Client: The target is the plasmid partitioning protein ParA from Pseudomonas: MDTFLLSGGNVLVRLEPSAGTIFNRNIFAVSMAGEVLWQIDESSHGTQADKPFMSLYRDENDQVVVGCWNGVTYAVDVENGKIRVIQFDR

The starting nanobody is: QVQLQESGGGLVQAGGSLRLSCTTSGRTSSIIFLSWFRQAPGEEREFVGAIIWSSGSTDYADSVKGRFTISRDNAKNTFYLQMNSLKTEDTAVYYCAALSLPDPERTPFEDYWGQGTQVTVSS

This is the structural model for those sequences.
Amino acid sequence: MDTFLLSGGNVLVRLEPSAGTIFNRNIFAVSMAGEVLWQIDESSHGTQADKPFMSLYRDENDQVVVGCWNGVTYAVDVENGKIRVIQFDR
Amino acid sequence: QVQLQESGGGLVQAGGSLRLSCTTSGRTSSIIFLSWFRQAPGEEREFVGAIIWSSGSTDYADSVKGRFTISRDNAKNTFYLQMNSLKTEDTAVYYCAALSLPDPERTPFEDYWGQGTQVTVSS
């Protein structure tokens, strides 16, 4: 699992689901007090079972991004967890 | 499943130093990060700083940056808040808190809080 410290003290956490558990909205923003602020939007690219986000990082343009198994990369709005496609990699 | 105990609070003169401890027990391997907060009478609880368990990365509130340092002693399951160059406005009850990931099937996150320790900075 990954953790990612934001400006202002909030933390993004990417969870890795246990084998046999389907949990695709596997990224949360939490406050330093432990309050869940938001959960990431579901990917819009289908209803595939067991397709959690595979990566969470800050790109060259200082955007917070997440990657999917199918090569699609999304920018994440750190205020609310909404996502938008920024790259198709395939 | 995680229990936290603060210690080390007390009375100190302005310009002085004090080190707070937060001793962790229970399932400490599930801790994601530990934070320090403070609350003065009549004010809201204020973020002081945090340390991410896995990387050791730290962040601090602007009001304490450069004066306060968070560290970890793995052998003692203890986190510290080293407070230097103390000011009277640092007077507050200080709390440690931990965010833990105990069970992904039930609740992805649980927060745990200590009871607080009083820090009083006299002029």

Consultant: Every structure and binding outcome here is a prediction from a modeled interface, not a measurement.

Client: Numbering sequentially along each chain, what about S35I in CDR1 with L101H in CDR3?

Consultant: The starting design has no reliable placement on the target, so its contacts are unknown. This candidate is expected to be a weaker binder. It cannot be placed either, leaving the cause open.

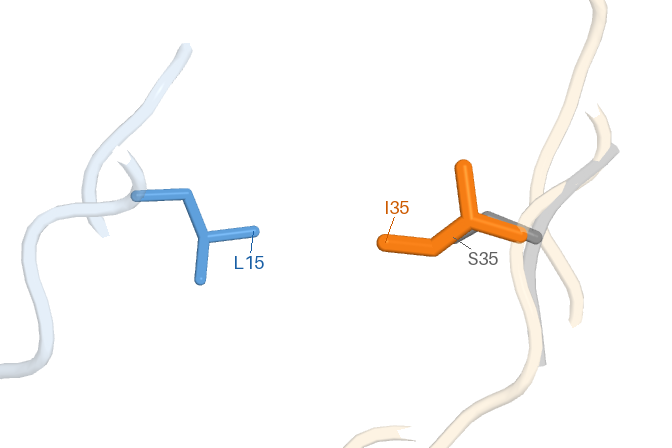
S35I near target Leu15, with the old binder laid onto the new pose: old side chain gray, new orange, target residues blue. Throughout, dashed lines are the polar contacts of just the one model drawn; the text goes by what most predictions agree on, which may be fewer bonds.

Client: And L101F with F109T, both in CDR3?

Consultant: Again the old contacts are unknown. Computed binding stays about level. The pose remains uncertain, and the start stays the baseline.

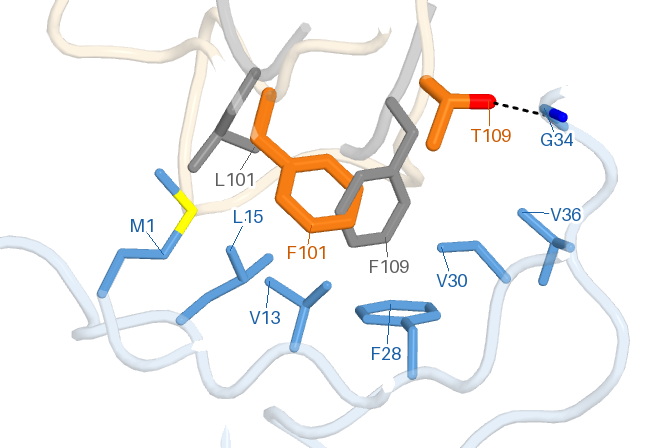
L101F and F109T with target Val13, Leu15, Phe28 and Val30.

Client: How about L99H with P104Y in that loop?

Consultant: Neither old residue has dependable contacts. The pair is expected to make little difference, and no clear pose emerges.

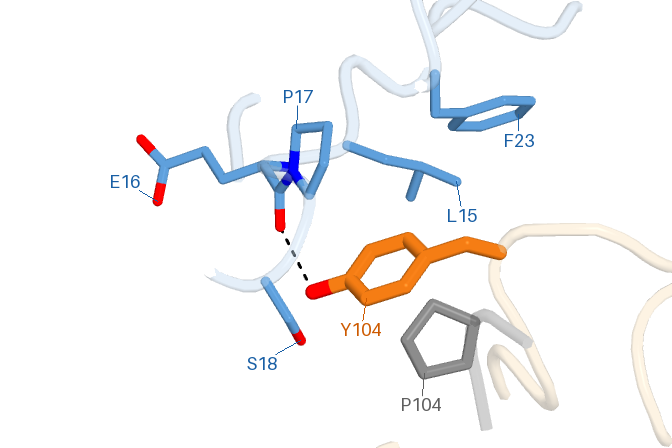
P104Y near target Leu15, Glu16 and Pro17.

Client: What about E105R with D111G, also in CDR3?

Consultant: The two acids have no known partners. Replacing them is expected to help, and this becomes the baseline. A pose now emerges, with binder Arg105 against target Glu16 and binder Gly111 making no consistent contact. A positive charge plausibly suits that acidic neighbor, though either replacement could contribute.

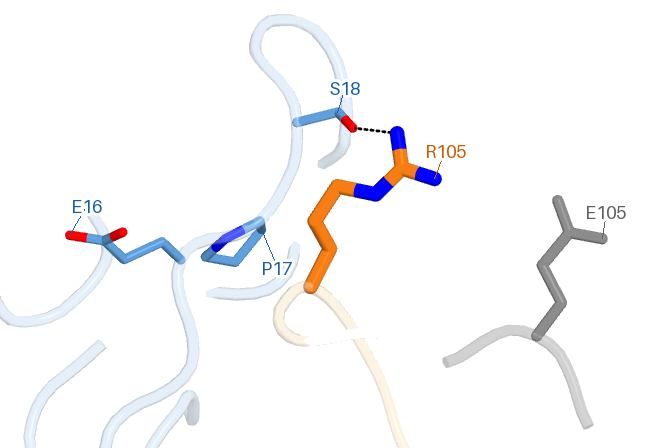
E105R near target Glu16, Pro17 and Ser18, with the old binder laid onto the new pose.

Client: From there, I52V in CDR2 with L99Y?

Consultant: Binder Ile52 rests on target Thr3 and Leu5, and binder Leu99 on target Val30 and Gly34. Computed binding goes down sharply. The pose becomes unreliable, perhaps because one hydrophobic contact shrinks while another is crowded.

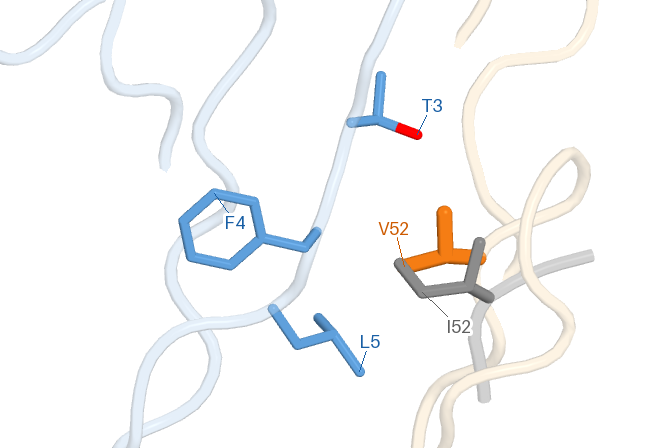
I52V beside target Thr3, Phe4 and Leu5.

Client: And F33Y in CDR1 with P104N?

Consultant: Binder Phe33 lies against target Val11 and Met32, while binder Pro104 shares a backbone hydrogen bond with target Glu16. The pair is expected to hurt. The tyrosine adds target Leu5 and a hydrogen bond to the target's Gly9 backbone, but binder positions 104 and 105 both release Glu16, which may outweigh those gains.

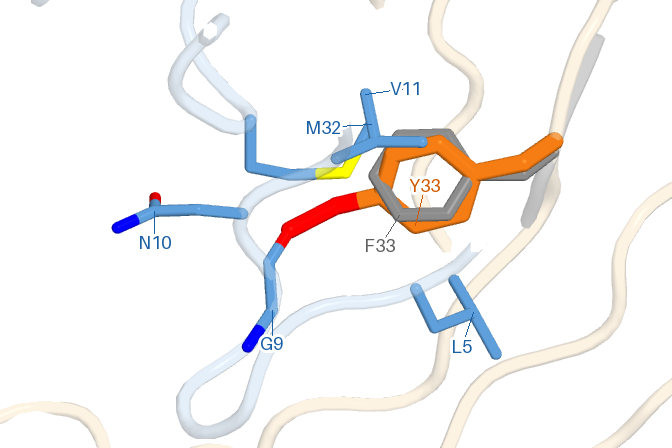
F33Y among target Leu5, Gly9, Val11 and Met32.

Client: What of T58E in CDR2 with G111R?

Consultant: Binder Thr58 grazes target Leu5, and the glycine has no regular partner. This is expected to be a weaker binder. Its placement is too uncertain to show why.

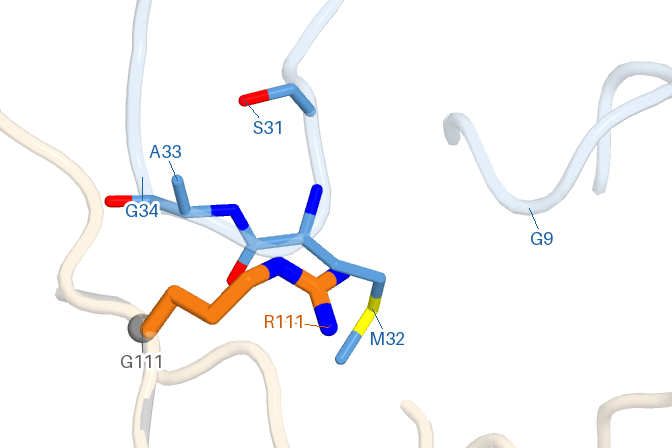
G111R near target Met32, Ala33 and Gly34, with the variant laid onto the earlier pose.

Client: How about F33L with E110D in CDR3?

Consultant: The phenylalanine touches target Val11 and Met32, while the glutamate has no lasting contact. Computed binding goes up, making this the baseline. Binder Leu33 keeps both partners and adds target Leu5, and the aspartate brushes target Gly34. Binder Ala97 gains target Met32, though binder Phe109 loses target Val36. A smaller residue at 33 may fit better, but the pair shares the credit.

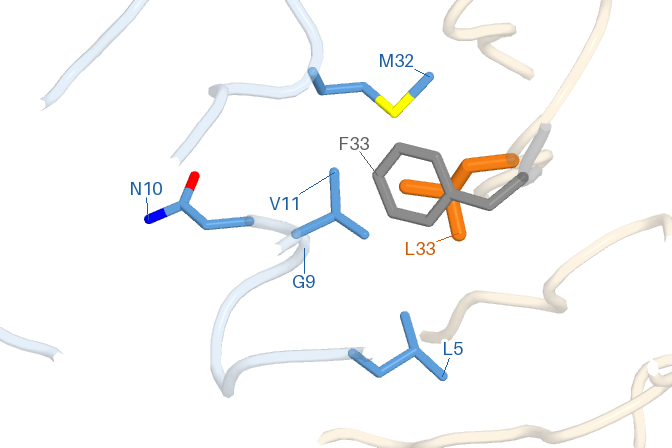
F33L among target Leu5, Val11 and Met32.

Client: And L33V alone?

Consultant: The leucine meets target Leu5, Val11 and Met32. This candidate is expected to be a stronger binder and becomes the baseline. Valine keeps those partners, while binder Ala50 reaches target Leu5 and binder Leu99 reaches target Val11; binder Leu101 leaves target Met1. The compact side chain probably lets its neighbors settle against the target's strands.

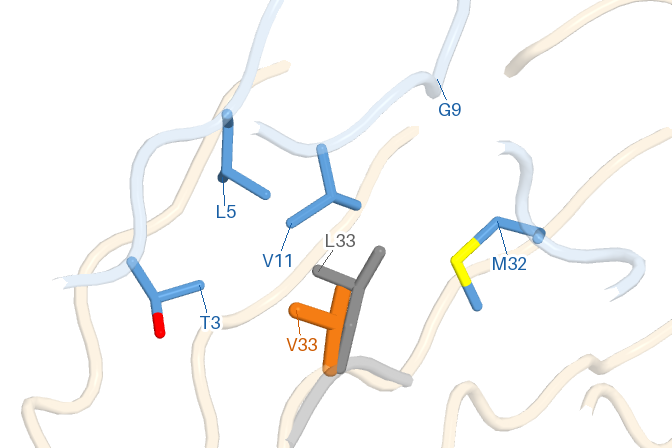
L33V facing target Leu5, Val11 and Met32.

Client: What about P104Y with R105Y?

Consultant: The proline makes its backbone bond to target Glu16; the arginine leans on that glutamate and hydrogen-bonds to target Ser18. Computed binding drops steeply. Binder Tyr104 finds no stable partner, and binder Tyr105 only skims target Leu15, Pro17 and Ser18. The rings seem poor substitutes for those polar interactions.

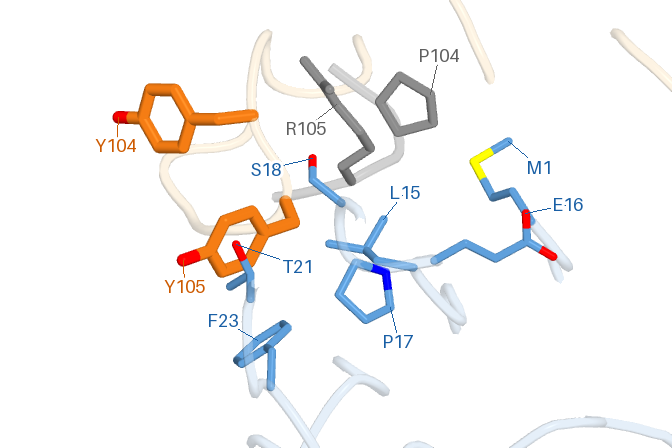
P104Y and R105Y along target Leu15, Glu16, Pro17 and Ser18.

Client: And I52V with G111F?

Consultant: The isoleucine contacts target Thr3 and Leu5, and the glycine now lightly meets target Met32, Ala33 and Gly34. This is expected to hurt badly. Both new residues pack against those same partners, but binder Ala97 and Leu99 lose target Met32, and the backbone bond to target Glu16 disappears. Bulk at 111 may displace CDR3, although I52V could also matter.

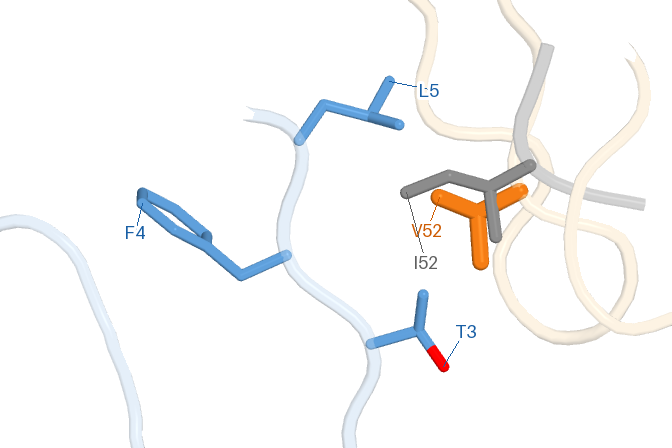
I52V against target Thr3, Phe4 and Leu5.

Client: What does R106P do in CDR3?

Consultant: Binder Arg106 only grazes target Leu15. Computed binding goes down. Proline makes no consistent contact, binder Pro104 and Arg105 lose their hold on target Glu16, and binder Ala97 leaves target Met32. Proline's restricted backbone may reshape the loop.

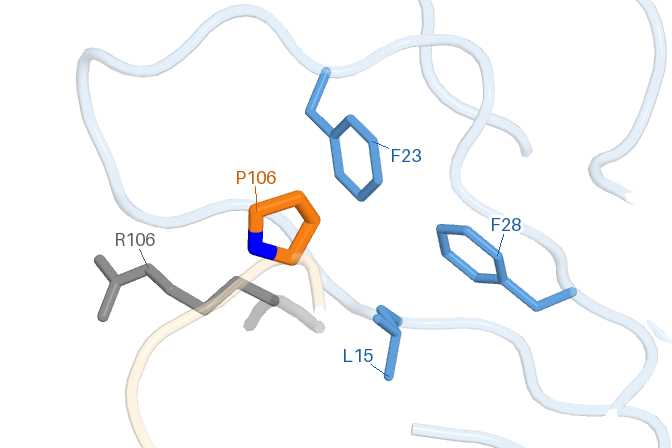
R106P near target Leu15, Phe23 and Phe28.

Client: How about V33T with F109I?

Consultant: Binder Val33 sits on target Leu5, Val11 and Met32, while binder Phe109 covers target Val13, Phe28, Val30 and Gly34. A much weaker binder is expected. No dependable pose remains; adding a hydroxyl at one greasy patch and removing a broad ring from another could both cost.

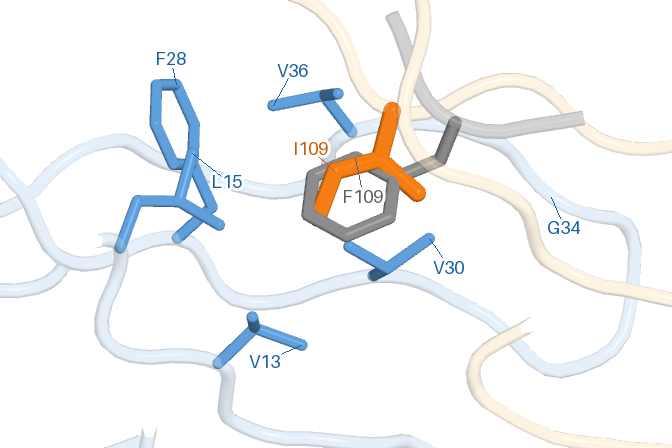
F109I over target Val13, Phe28, Val30 and Gly34.

Client: And R105D with G111N?

Consultant: The arginine engages target Glu16 and Ser18, and the glycine skims target Met32 through Gly34. Computed binding goes far down. Asparagine hydrogen-bonds to the target's Met32 backbone, but aspartate has no steady partner, and other binder residues lose target Leu5, Leu15 and Met32. Repulsion from target Glu16 is a plausible contributor.

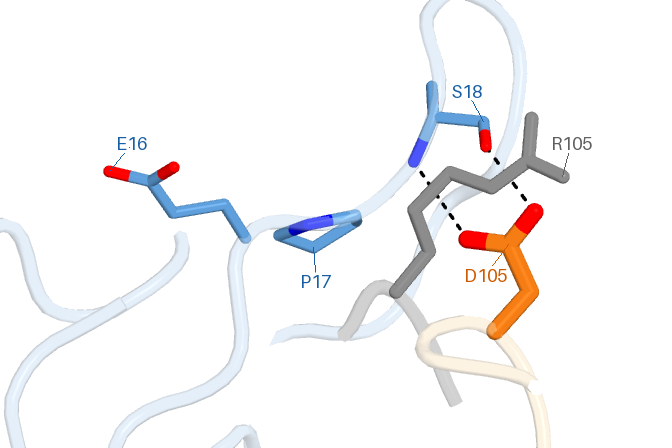
R105D beside target Glu16, Pro17 and Ser18.

Client: What about R105V alone?

Consultant: It replaces that same partner of target Glu16 and Ser18, and is expected to hurt. Valine engages neither, the neighboring backbone bond goes, and binder Val33 and Ala97 lose contacts. This suggests that arginine's reach and polar tip help seat the binder.

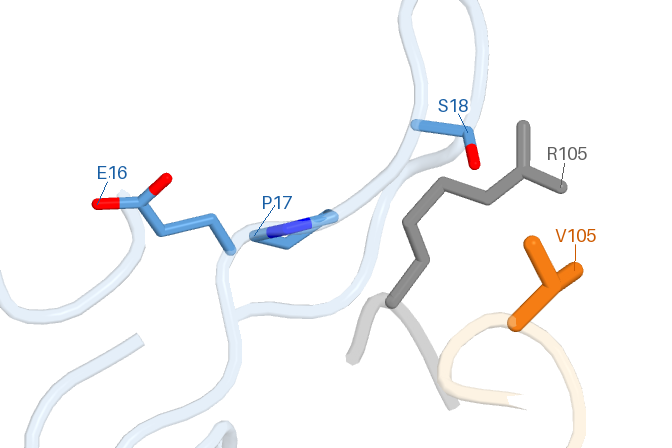
R105V beside target Glu16, Pro17 and Ser18.

Client: And L99D with T107L in CDR3?

Consultant: Binder Leu99 nestles against target Val11, Val30 and Met32, and binder Thr107 against target Phe28. Computed binding falls heavily. The candidate cannot be placed reliably. Burying a charge among hydrophobic residues is a likely penalty, though T107L may contribute.

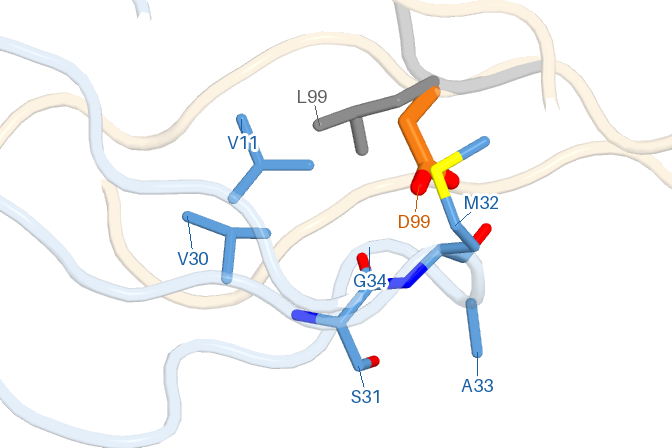
L99D near target Val11, Val30 and Met32, with the variant laid onto the earlier pose.

Client: What of V33K with S57G in CDR2?

Consultant: The valine contacts target Leu5, Val11 and Met32, and the serine brushes that same Leu5. This is expected to be a far weaker binder. Glycine keeps the light touch and lysine hydrogen-bonds to the target's Gly9 backbone. Despite gains elsewhere, binder positions 33, 50 and 59 lose target Leu5. A long, charged residue probably disturbs this patch.

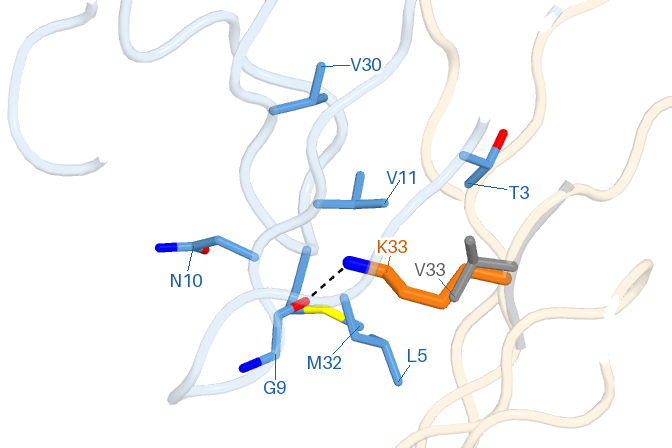
V33K among target Leu5, Gly9, Val11 and Met32.

Client: And V33K with S57E?

Consultant: The old contacts are the same, and computed binding again goes down greatly. Both new residues touch target Leu5 and hydrogen-bond to the target's backbone, but binder positions 33, 97 and 99 lose target Met32. The shared lysine is the natural suspect, though it never appears alone.

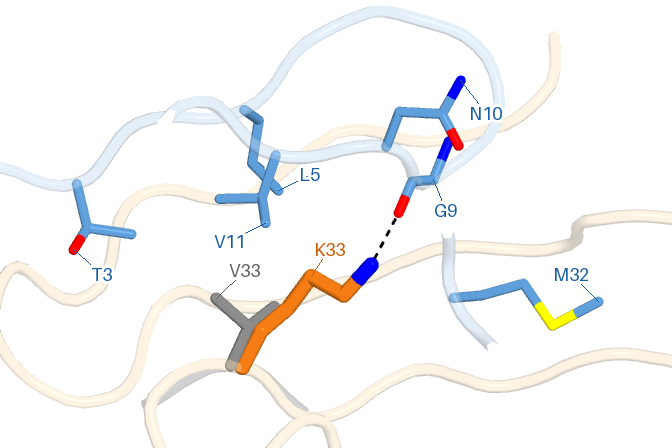
V33K with target Thr3, Leu5, Gly9 and Met32.

Client: Which design ranks best overall?

Consultant: The one carrying F33V, E105R, E110D and D111G. It is expected to be a far stronger binder than the start, with moderate confidence in its modeled interface: QVQLQESGGGLVQAGGSLRLSCTTSGRTSSIIVLSWFRQAPGEEREFVGAIIWSSGSTDYADSVKGRFTISRDNAKNTFYLQMNSLKTEDTAVYYCAALSLPDPRRTPFDGYWGQGTQVTVSS

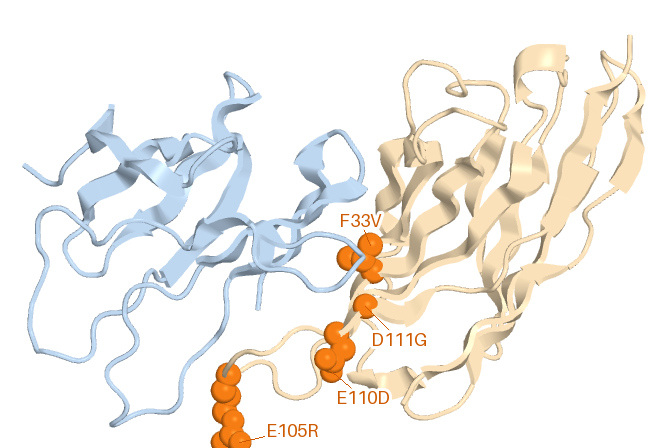
The final complex, target pale blue and binder pale orange, with side chains that differ from the start as orange spheres.

Client: What does this target want from a binder?

Consultant: The predictions favor close hydrophobic packing on its strands and around its Met32. Binder position 33 does best with compact, nonpolar valine. Binder Ile52, Leu99 and Phe109 cover nearby strand surface, though their replacements all come in pairs. Binder Ser35, Ala97 and the framework's Phe37 and Trp113 help surround the methionine.

At the target's Glu16 and Ser18 loop, the predictions favor a long, positive arginine at binder position 105 and the backbone bond from binder Pro104. They disfavor proline at binder position 106 and, on paired evidence, polar residues at 33, acids at 99 or 105, and anything larger than glycine at 111. Extra hydrogen bonds are not expected to pay when these contacts are lost.